# Substitutions in a minibinder against a DUF427 domain-containing protein

The target is a DUF427 domain-containing protein from Alphaproteobacteria.

Target sequence: MFVASLGDTVIAKSEDCLVIENNIYFPENDVKTEYLFQTETLTRCPWKGMATYFDIKTMENSVKDGAWSYLRPKSKAKRIKGHIAFWKDVVVKELPAN

Starting binder sequence: PPDEPVNLENEADLEEAVEEMPPEQLYNVLMKYLRRHPGISSAARRIILRFLRRVMAMMRRQRQQ

Backbone model:
């Protein structure tokens, strides 16, 4: 199980994450998307495709472009569709499943 | 993540984005860019507006299907 937190606020928790290139990808249904606000940032990856980015804003903290997602991933990365990954000040921890 | 930035003021980059993204997502990105970057050149603004019109047309066709 993985948990993503910004400060003391849990923003995602899931037993169904994917691990790709050392990043933990959460199914979007397991993410508290009320904290995520899409930005104008786009990047491209030759094999994953276009990534869109999100600001993360909680009551006490904010992180610019702290999350990203590949909404229409290329064929090699189809599994990543509908998943969200985090970086910067977002802490992702692996916990025992119970 | 160490991905290559997309330049929303560049026609070739915008053409790739139209092909690689859902039109609703690109619309949101371009609208946010215009709002957050009021100081861009007239040429860049015209390019972005042209792609916005194209994306809006794509969104209309999808809703009619």
């Amino acid at each position: 199980m993985f948990v993503a937190s910004l400060g003391d606020t849990v923003i995602a928790k899931s037993e169904d994450c994917l691990v790709i290139e050392n990043n933990i990808y959460f199914p979007e249904n397991d993410v508290k998307t009320e904290y995520l606000f899409q930005t104008e940032t786009l990047t491209r990856c030759p094999w994953k495709g276009m990534a869109t980015y999100f600001d993360i804003k909680t009551m006490e903290n904010s992180v610019k472009d702290g999350a990203w997602s590949y909404l229409r991933p290329k064929s090699k990365a189809k599994r990543i569709k509908g998943h969200i990954a985090f970086w910067k000040d977002v802490v992702v921890k692996e916990l025992p499943a119970n | 993540p160490p991905d290559e930035p997309v330049n929303l003021e560049n026609e070739a980059d915008l053409e790739e984005a139209v092909e690689e993204m859902p039109p609703e997502q690109l619309y949101n990105v371009l609208m946010k860019y215009l709002r957050r970057h009021p100081g861009i050149s007239s040429a860049a603004r015209r390019i972005i507006l042209r792609f916005l019109r194209r994306v809006m047309a794509m969104m209309r066709r999808q809703r009619q299907q």

All structures and effects described here come from computation, and none has been measured by experiment.

## Round 1: position 62

Glutamine 62 to glutamate, in the binder's third helix, gives no predicted change in binding. Neither side chain makes steady contact with the target, so the new charge has no partner there. At the other end of the binder, Pro1 loses its contact with target Trp68 without apparent cost. The starting design remains the parent.

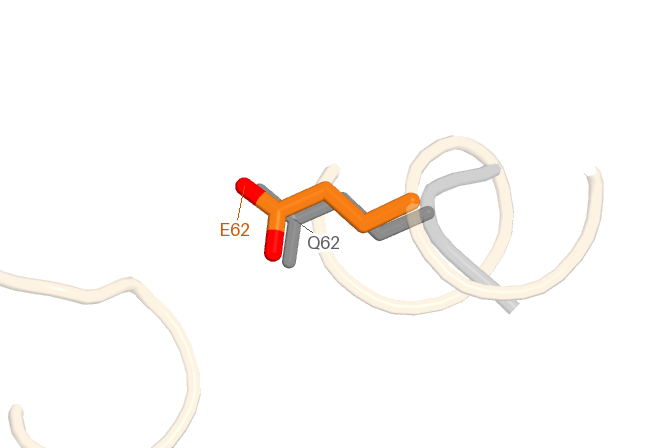
Glutamine 62 to glutamate, with the old side chain in gray and the new in orange; target residues, blue in these close-ups, are too distant to appear. These views use one predicted model apiece and draw its polar contacts as dashes; the discussion ignores those that don't recur across predictions.

## Round 2: position 36

What arginine 36 to asparagine produces, in the model, is unaltered binding. In the second helix, binder Arg36 forms a salt bridge with target Glu40 but also lies near the positive target Lys64. Asparagine hydrogen-bonds to Glu40 instead, and losing an attraction along with a repulsion may roughly cancel out. The parent stays.

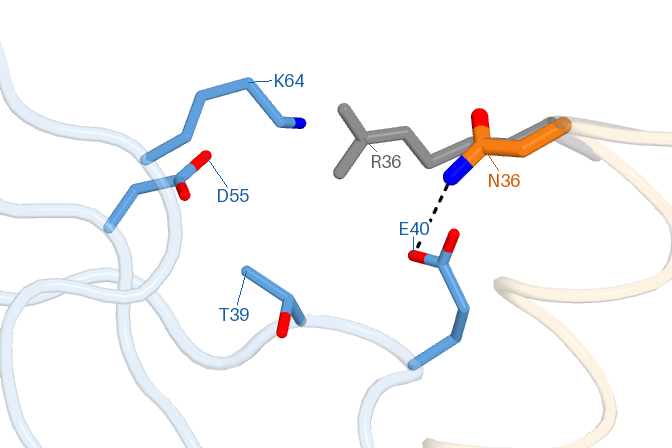
Arginine 36 to asparagine, with target Thr39, Glu40, Asp55 and Lys64.

## Round 3: position 26

According to the prediction, leucine 26 to methionine makes the binder no better or worse at holding the target. From the second helix, leucine only grazes target Leu42, while the longer methionine rests against it. Binder Met21 loses its own contact with Leu42, so one hydrophobic contact seems to replace another. Leu26 stays.

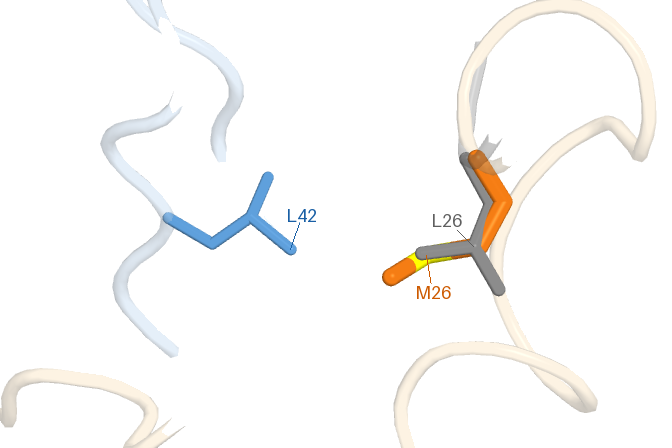
Leucine 26 to methionine, with target Leu42.

## Round 4: position 22

For proline 22 to glycine, the predicted change in binding is none. In the loop between the first two helices, the proline ring lies against target Leu71, whereas glycine just brushes target Arg72. Two new contacts may compensate: binder Ala17 meets target Met50, and binder Met21 makes a backbone hydrogen bond to Arg72. The parent is unchanged.

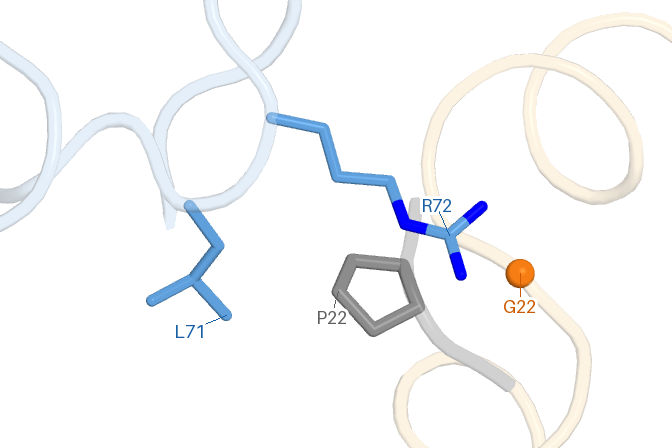
Proline 22 to glycine, with target Leu71 and Arg72.

## Round 5: position 3

Aspartate 3 to glycine produces tighter predicted binding. In the binder's N-terminal loop, Asp3 lies against target Thr43, Arg44 and Cys45 and hydrogen-bonds to target Tyr70. Glycine keeps only a faint touch on Thr43 and Arg44. Contacts from binder Pro1 to target Trp68 and binder Glu20 to target Met50 also disappear.

These losses do not explain the gain. Possibly a carboxylate is costly to shield from water here, or glycine lets the loop settle more easily along the target strand. The Gly3 design becomes the parent.

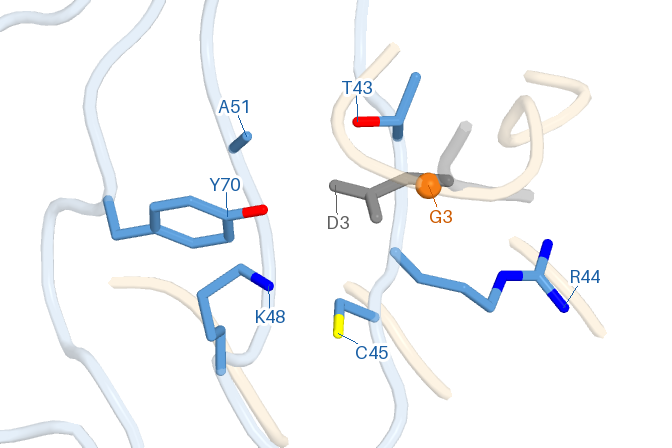
Aspartate 3 to glycine, with target Thr43, Arg44, Cys45 and Tyr70 among the residues drawn.

## Round 6: position 32

Lysine 32 to arginine leaves the binder's predicted hold on the target as it was. Both long, positive side chains reach from the second helix across target Gln38, Thr39 and Glu40. Arginine adds a hydrogen bond to the Gln38 backbone, which may be worth little if it merely replaces one to water. The substitution is not kept.

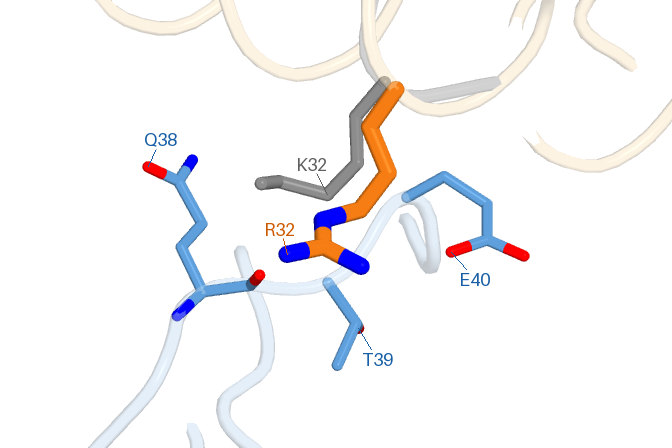
Lysine 32 to arginine, with target Gln38, Thr39 and Glu40.

## Round 7: position 36

The computed change in binding for arginine 36 to lysine is none. Lysine preserves the salt bridge to target Glu40 and also lies against that residue, while binder His37 loses its hydrogen bond to it. Together with round 2, this suggests that several polar side chains can serve Glu40 from this position. Arg36 stays.

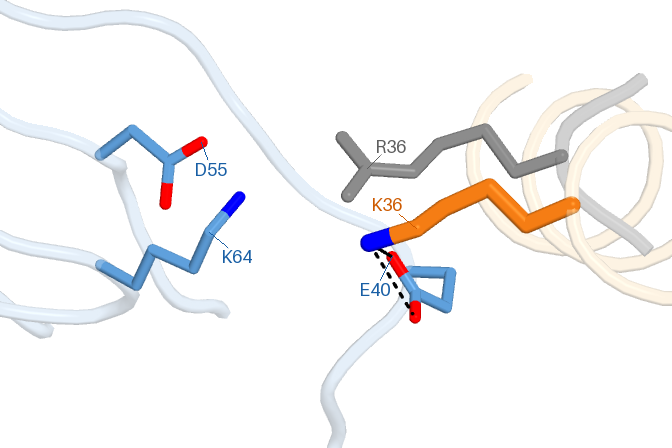
Arginine 36 to lysine, with target Glu40, Asp55 and Lys64.

## Round 8: position 29

What valine 29 to alanine yields is tighter modelled binding. Both residues face target Glu40 and Leu42 from the second helix, but the surrounding contacts shift. Binder Leu8 now reaches Glu40, binder Glu20 regains target Met50, and binder Gln25 exchanges its hydrogen bond to target Gln38 for one involving backbone. Binder Met21 leaves Met50, and binder His37 loses its bond to Glu40.

Alanine is smaller than the branched valine and better suited to a helix, so it plausibly lets the helix sit more snugly on the target. Ala29 joins Gly3 in the new parent.

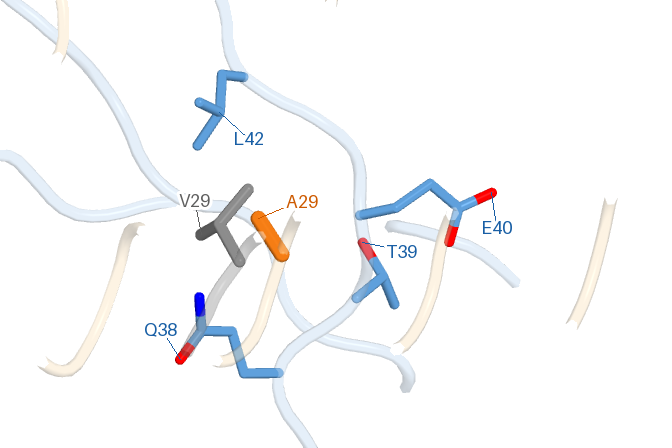
Valine 29 to alanine, with target Gln38, Thr39, Glu40 and Leu42.

## Round 9: positions 25 and 32

According to the prediction, glutamine 25 to alanine together with lysine 32 to isoleucine makes the binder better at holding the target. Binder Ala25 keeps the backbone hydrogen bond to target Gln38 but gives up the glutamine's packing against target Gln38, Thr52 and Leu71. Binder Ile32 covers target Thr39 and Glu40, where lysine covered Gln38 and Thr39. Binder Ala29 loses touch with target Leu42.

Removing two long, flexible polar side chains may lower the cost of seating the second helix, though neither substitution can be credited alone. Both pass into the new parent.

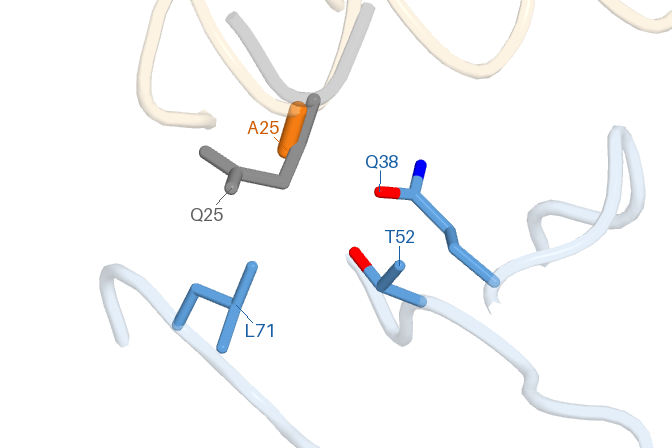
Glutamine 25 to alanine, with target Gln38, Thr52 and Leu71.

## Round 10: positions 4 and 22

For glutamate 4 to tryptophan with proline 22 to glycine, the predicted change in binding is a decrease. Binder residue 4 keeps its backbone-to-backbone hydrogen bond with target Arg44, and the large indole adds no steady contact. Binder Gly22 again trades packing on target Leu71 for a slight touch on Arg72. Binder Val6 loses target Arg44, while binder Ala29 regains target Leu42.

Gly22 was neutral in round 4, which casts suspicion on tryptophan. However, that was a different parent, and the compensating contacts seen then are not gained here. Neither substitution is kept.

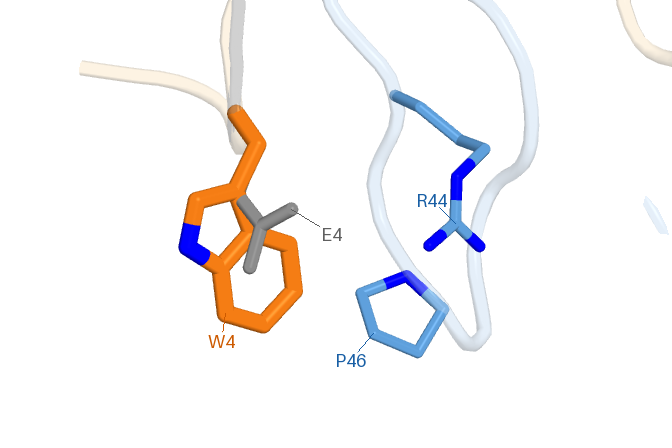
Glutamate 4 to tryptophan, with target Arg44 and Pro46.

## Round 11: position 13

Aspartate 13 to glutamine produces unaltered binding in the model. From the first helix, Asp13 forms a salt bridge with target Arg44, whereas glutamine makes no steady contact. Binder Glu20 takes up a bridge to Arg44, suggesting that the acids on this helix can stand in for one another. Other binder contacts lapse without evident cost: Val6 with target Arg44, Glu16 with target Met50, and Arg36 with target Asp55. The parent stays.

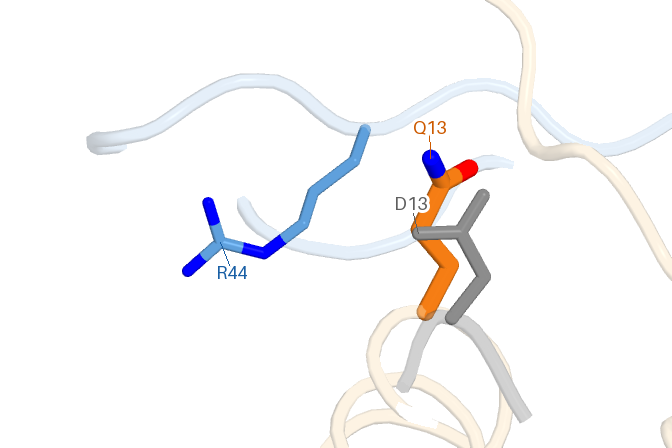
Aspartate 13 to glutamine, with target Arg44.

## Round 12: positions 29 and 32

Alanine 29 to valine with isoleucine 32 to asparagine is predicted to make the binder worse at holding the target. Binder Val29 touches target Leu42 as well as Glu40, and binder Asn32 adds a hydrogen bond to the target Gln38 backbone while still covering Thr39 and Glu40. Yet binder Leu8 loses Glu40, and binder Arg36 loses its salt bridge to target Asp55.

The Leu8 contact arrived with Ala29 and leaves with it, consistent with valine propping the helix away. Asparagine, a weak helix former, may share the blame. The parent keeps Ala29 and Ile32.

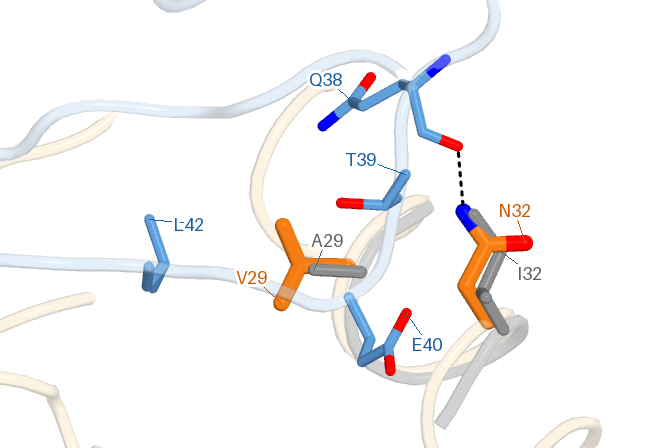
Isoleucine 32 to asparagine and alanine 29 to valine, with target Gln38, Thr39, Glu40 and Leu42.

## Round 13: position 4

The predicted change in binding for glutamate 4 to leucine is none. The hydrogen bond to target Arg44 survives, as suits a link between backbones that needs no particular side chain. Binder Glu20 moves against Arg44 and forms a salt bridge, perhaps offsetting its lost contacts with binder Val6 and Asp13. Binder Glu16 also leaves target Met50. Glu4 stays.

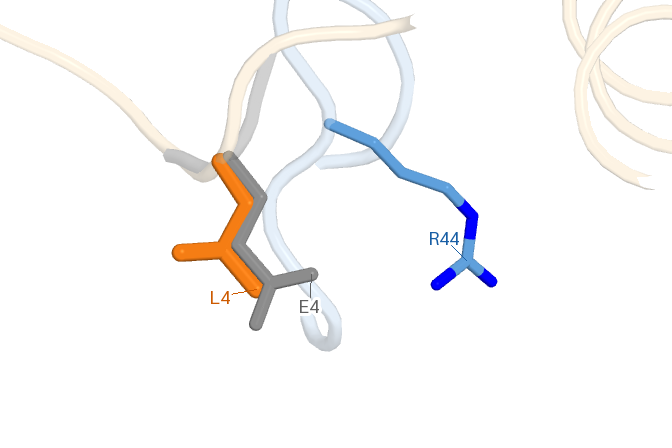
Glutamate 4 to leucine, with target Arg44.

## Round 14: position 32

What isoleucine 32 to arginine gives is unaltered predicted binding. Arginine still covers target Thr39 and Glu40 and adds salt bridges to target Glu40 and Asp55. Binder Arg36 loses its own bridge to Asp55, so the two arginines may be competing for one acidic patch. Position 32 evidently need not be hydrophobic, but the parent keeps Ile32.

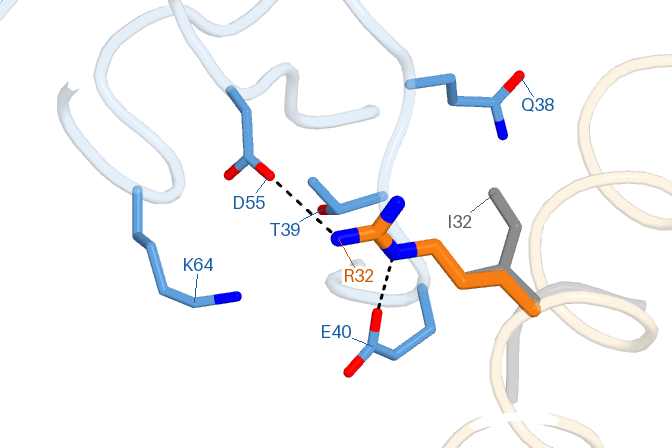
Isoleucine 32 to arginine, with target Gln38, Thr39, Glu40, Asp55 and Lys64.

## Round 15: positions 4 and 13

According to the prediction, glutamate 4 to arginine with aspartate 13 to asparagine leaves the binder no better or worse at holding the target. The backbone bond from binder residue 4 to target Arg44 survives the charge reversal. Binder Asn13 gives up the salt bridge to Arg44 and only skims target Met50, and binder Glu20 again steps in.

Elsewhere, binder Leu8 gains target Leu42 and Glu20 settles against target Lys74. Binder Glu16, Ala29 and Arg36 lose target Met50, Glu40 and Asp55, respectively. The exchanges appear to balance, and the parent stays.

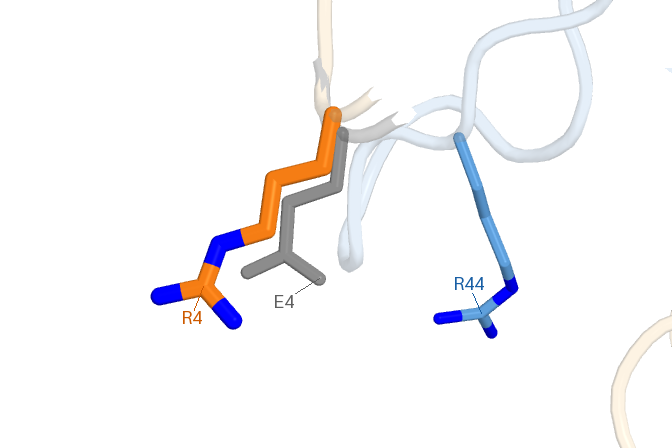
Glutamate 4 to arginine, with target Arg44.

## Round 16: positions 32 and 37

For isoleucine 32 to valine with histidine 37 to alanine, the computed change in binding is none. Binder Val32 covers target Thr39 and Glu40 as isoleucine does. Binder His37, just beyond the second helix, only grazes Glu40 in the parent, so alanine probably has little to lose. Binder Ala29 regains target Leu42, Pro1 picks up target Trp68, and Pro2 shifts from Trp68 to target Trp87. Neither substitution is carried forward.

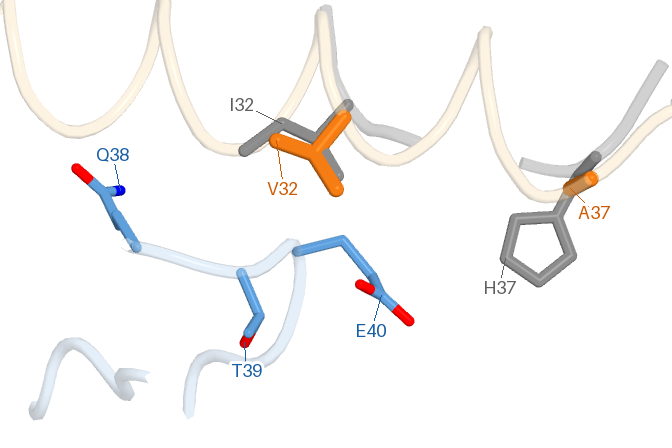
Isoleucine 32 to valine and histidine 37 to alanine, with target Gln38, Thr39 and Glu40.

## Round 17: position 2

Proline 2 to tyrosine produces unaltered binding in the prediction. Binder Pro2 nestles against the aromatic target residues Tyr53, Trp68 and Tyr70. Tyrosine instead hydrogen-bonds to target Asn23 and the backbone of target Glu21, while binder Pro1 takes over the Trp68 contact, which may explain the even trade. As in round 13, binder Glu20 bridges to target Arg44, binder Val6 and Asp13 leave it, and binder Glu16 leaves target Met50. The parent stays.

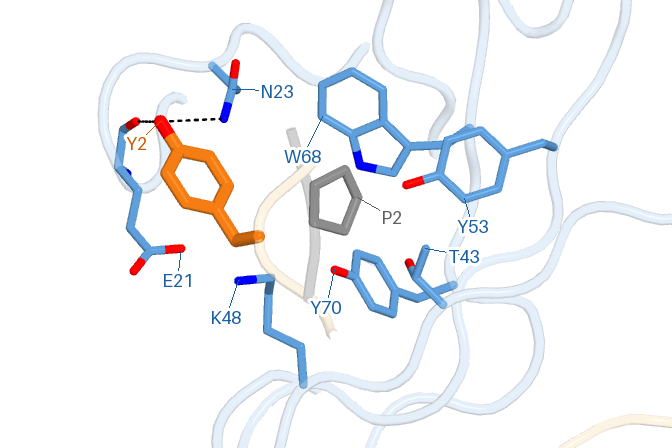
Proline 2 to tyrosine, with target Glu21, Asn23, Tyr53, Trp68 and Tyr70 among the residues drawn.

## The resulting design

The best design is the parent from round 9, carrying Gly3, Ala25, Ala29 and Ile32. It is predicted to bind far better than the starting design, and its interface is modelled with confidence.

Final binder sequence: PPGEPVNLENEADLEEAVEEMPPEALYNALMIYLRRHPGISSAARRIILRFLRRVMAMMRRQRQQ

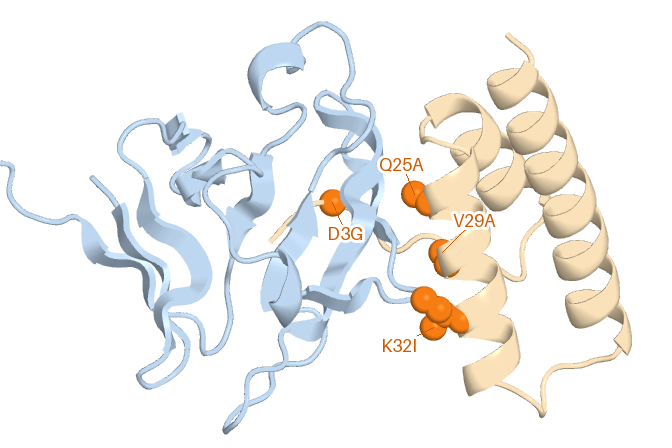
The final complex, with the target in pale blue, the binder in pale orange and the side chains that differ from the start as orange spheres.

## What the target wants from a binder

The predictions favor an N-terminal loop that pairs with the target strand through backbone hydrogen bonds, from binder residues 4 and 6 to target Arg44 and Leu42. Glycine is preferred over aspartate at position 3, while position 4 accepts glutamate, leucine or arginine. Nonpolar binder residues provide packing: Pro1 and Pro2 on the target's aromatic patch, Val6 and Met21 on target Leu42, and Pro22 on target Leu71.

The favored design matches the target's charges. Binder Asp13, Glu16 and Glu20 face target Arg44 and Lys74, with Asp13 replaceable when Glu20 can step in. Binder Arg36 meets target Glu40 and Asp55, although lysine and asparagine were tolerated there in earlier parents.

Along target Gln38 to Leu42, the predictions favor a helix with small side chains: alanine at 29, and alanine at 25 as tested alongside Ile32. Position 32 covers target Thr39 and Glu40 about equally well with isoleucine, valine or arginine.

The predictions argue against valine at 29, including with asparagine at 32, and against tryptophan at 4 combined with glycine at 22. Extra hydrogen bonds and salt bridges do not by themselves improve predicted binding here, and every gain comes with smaller side chains at the interface.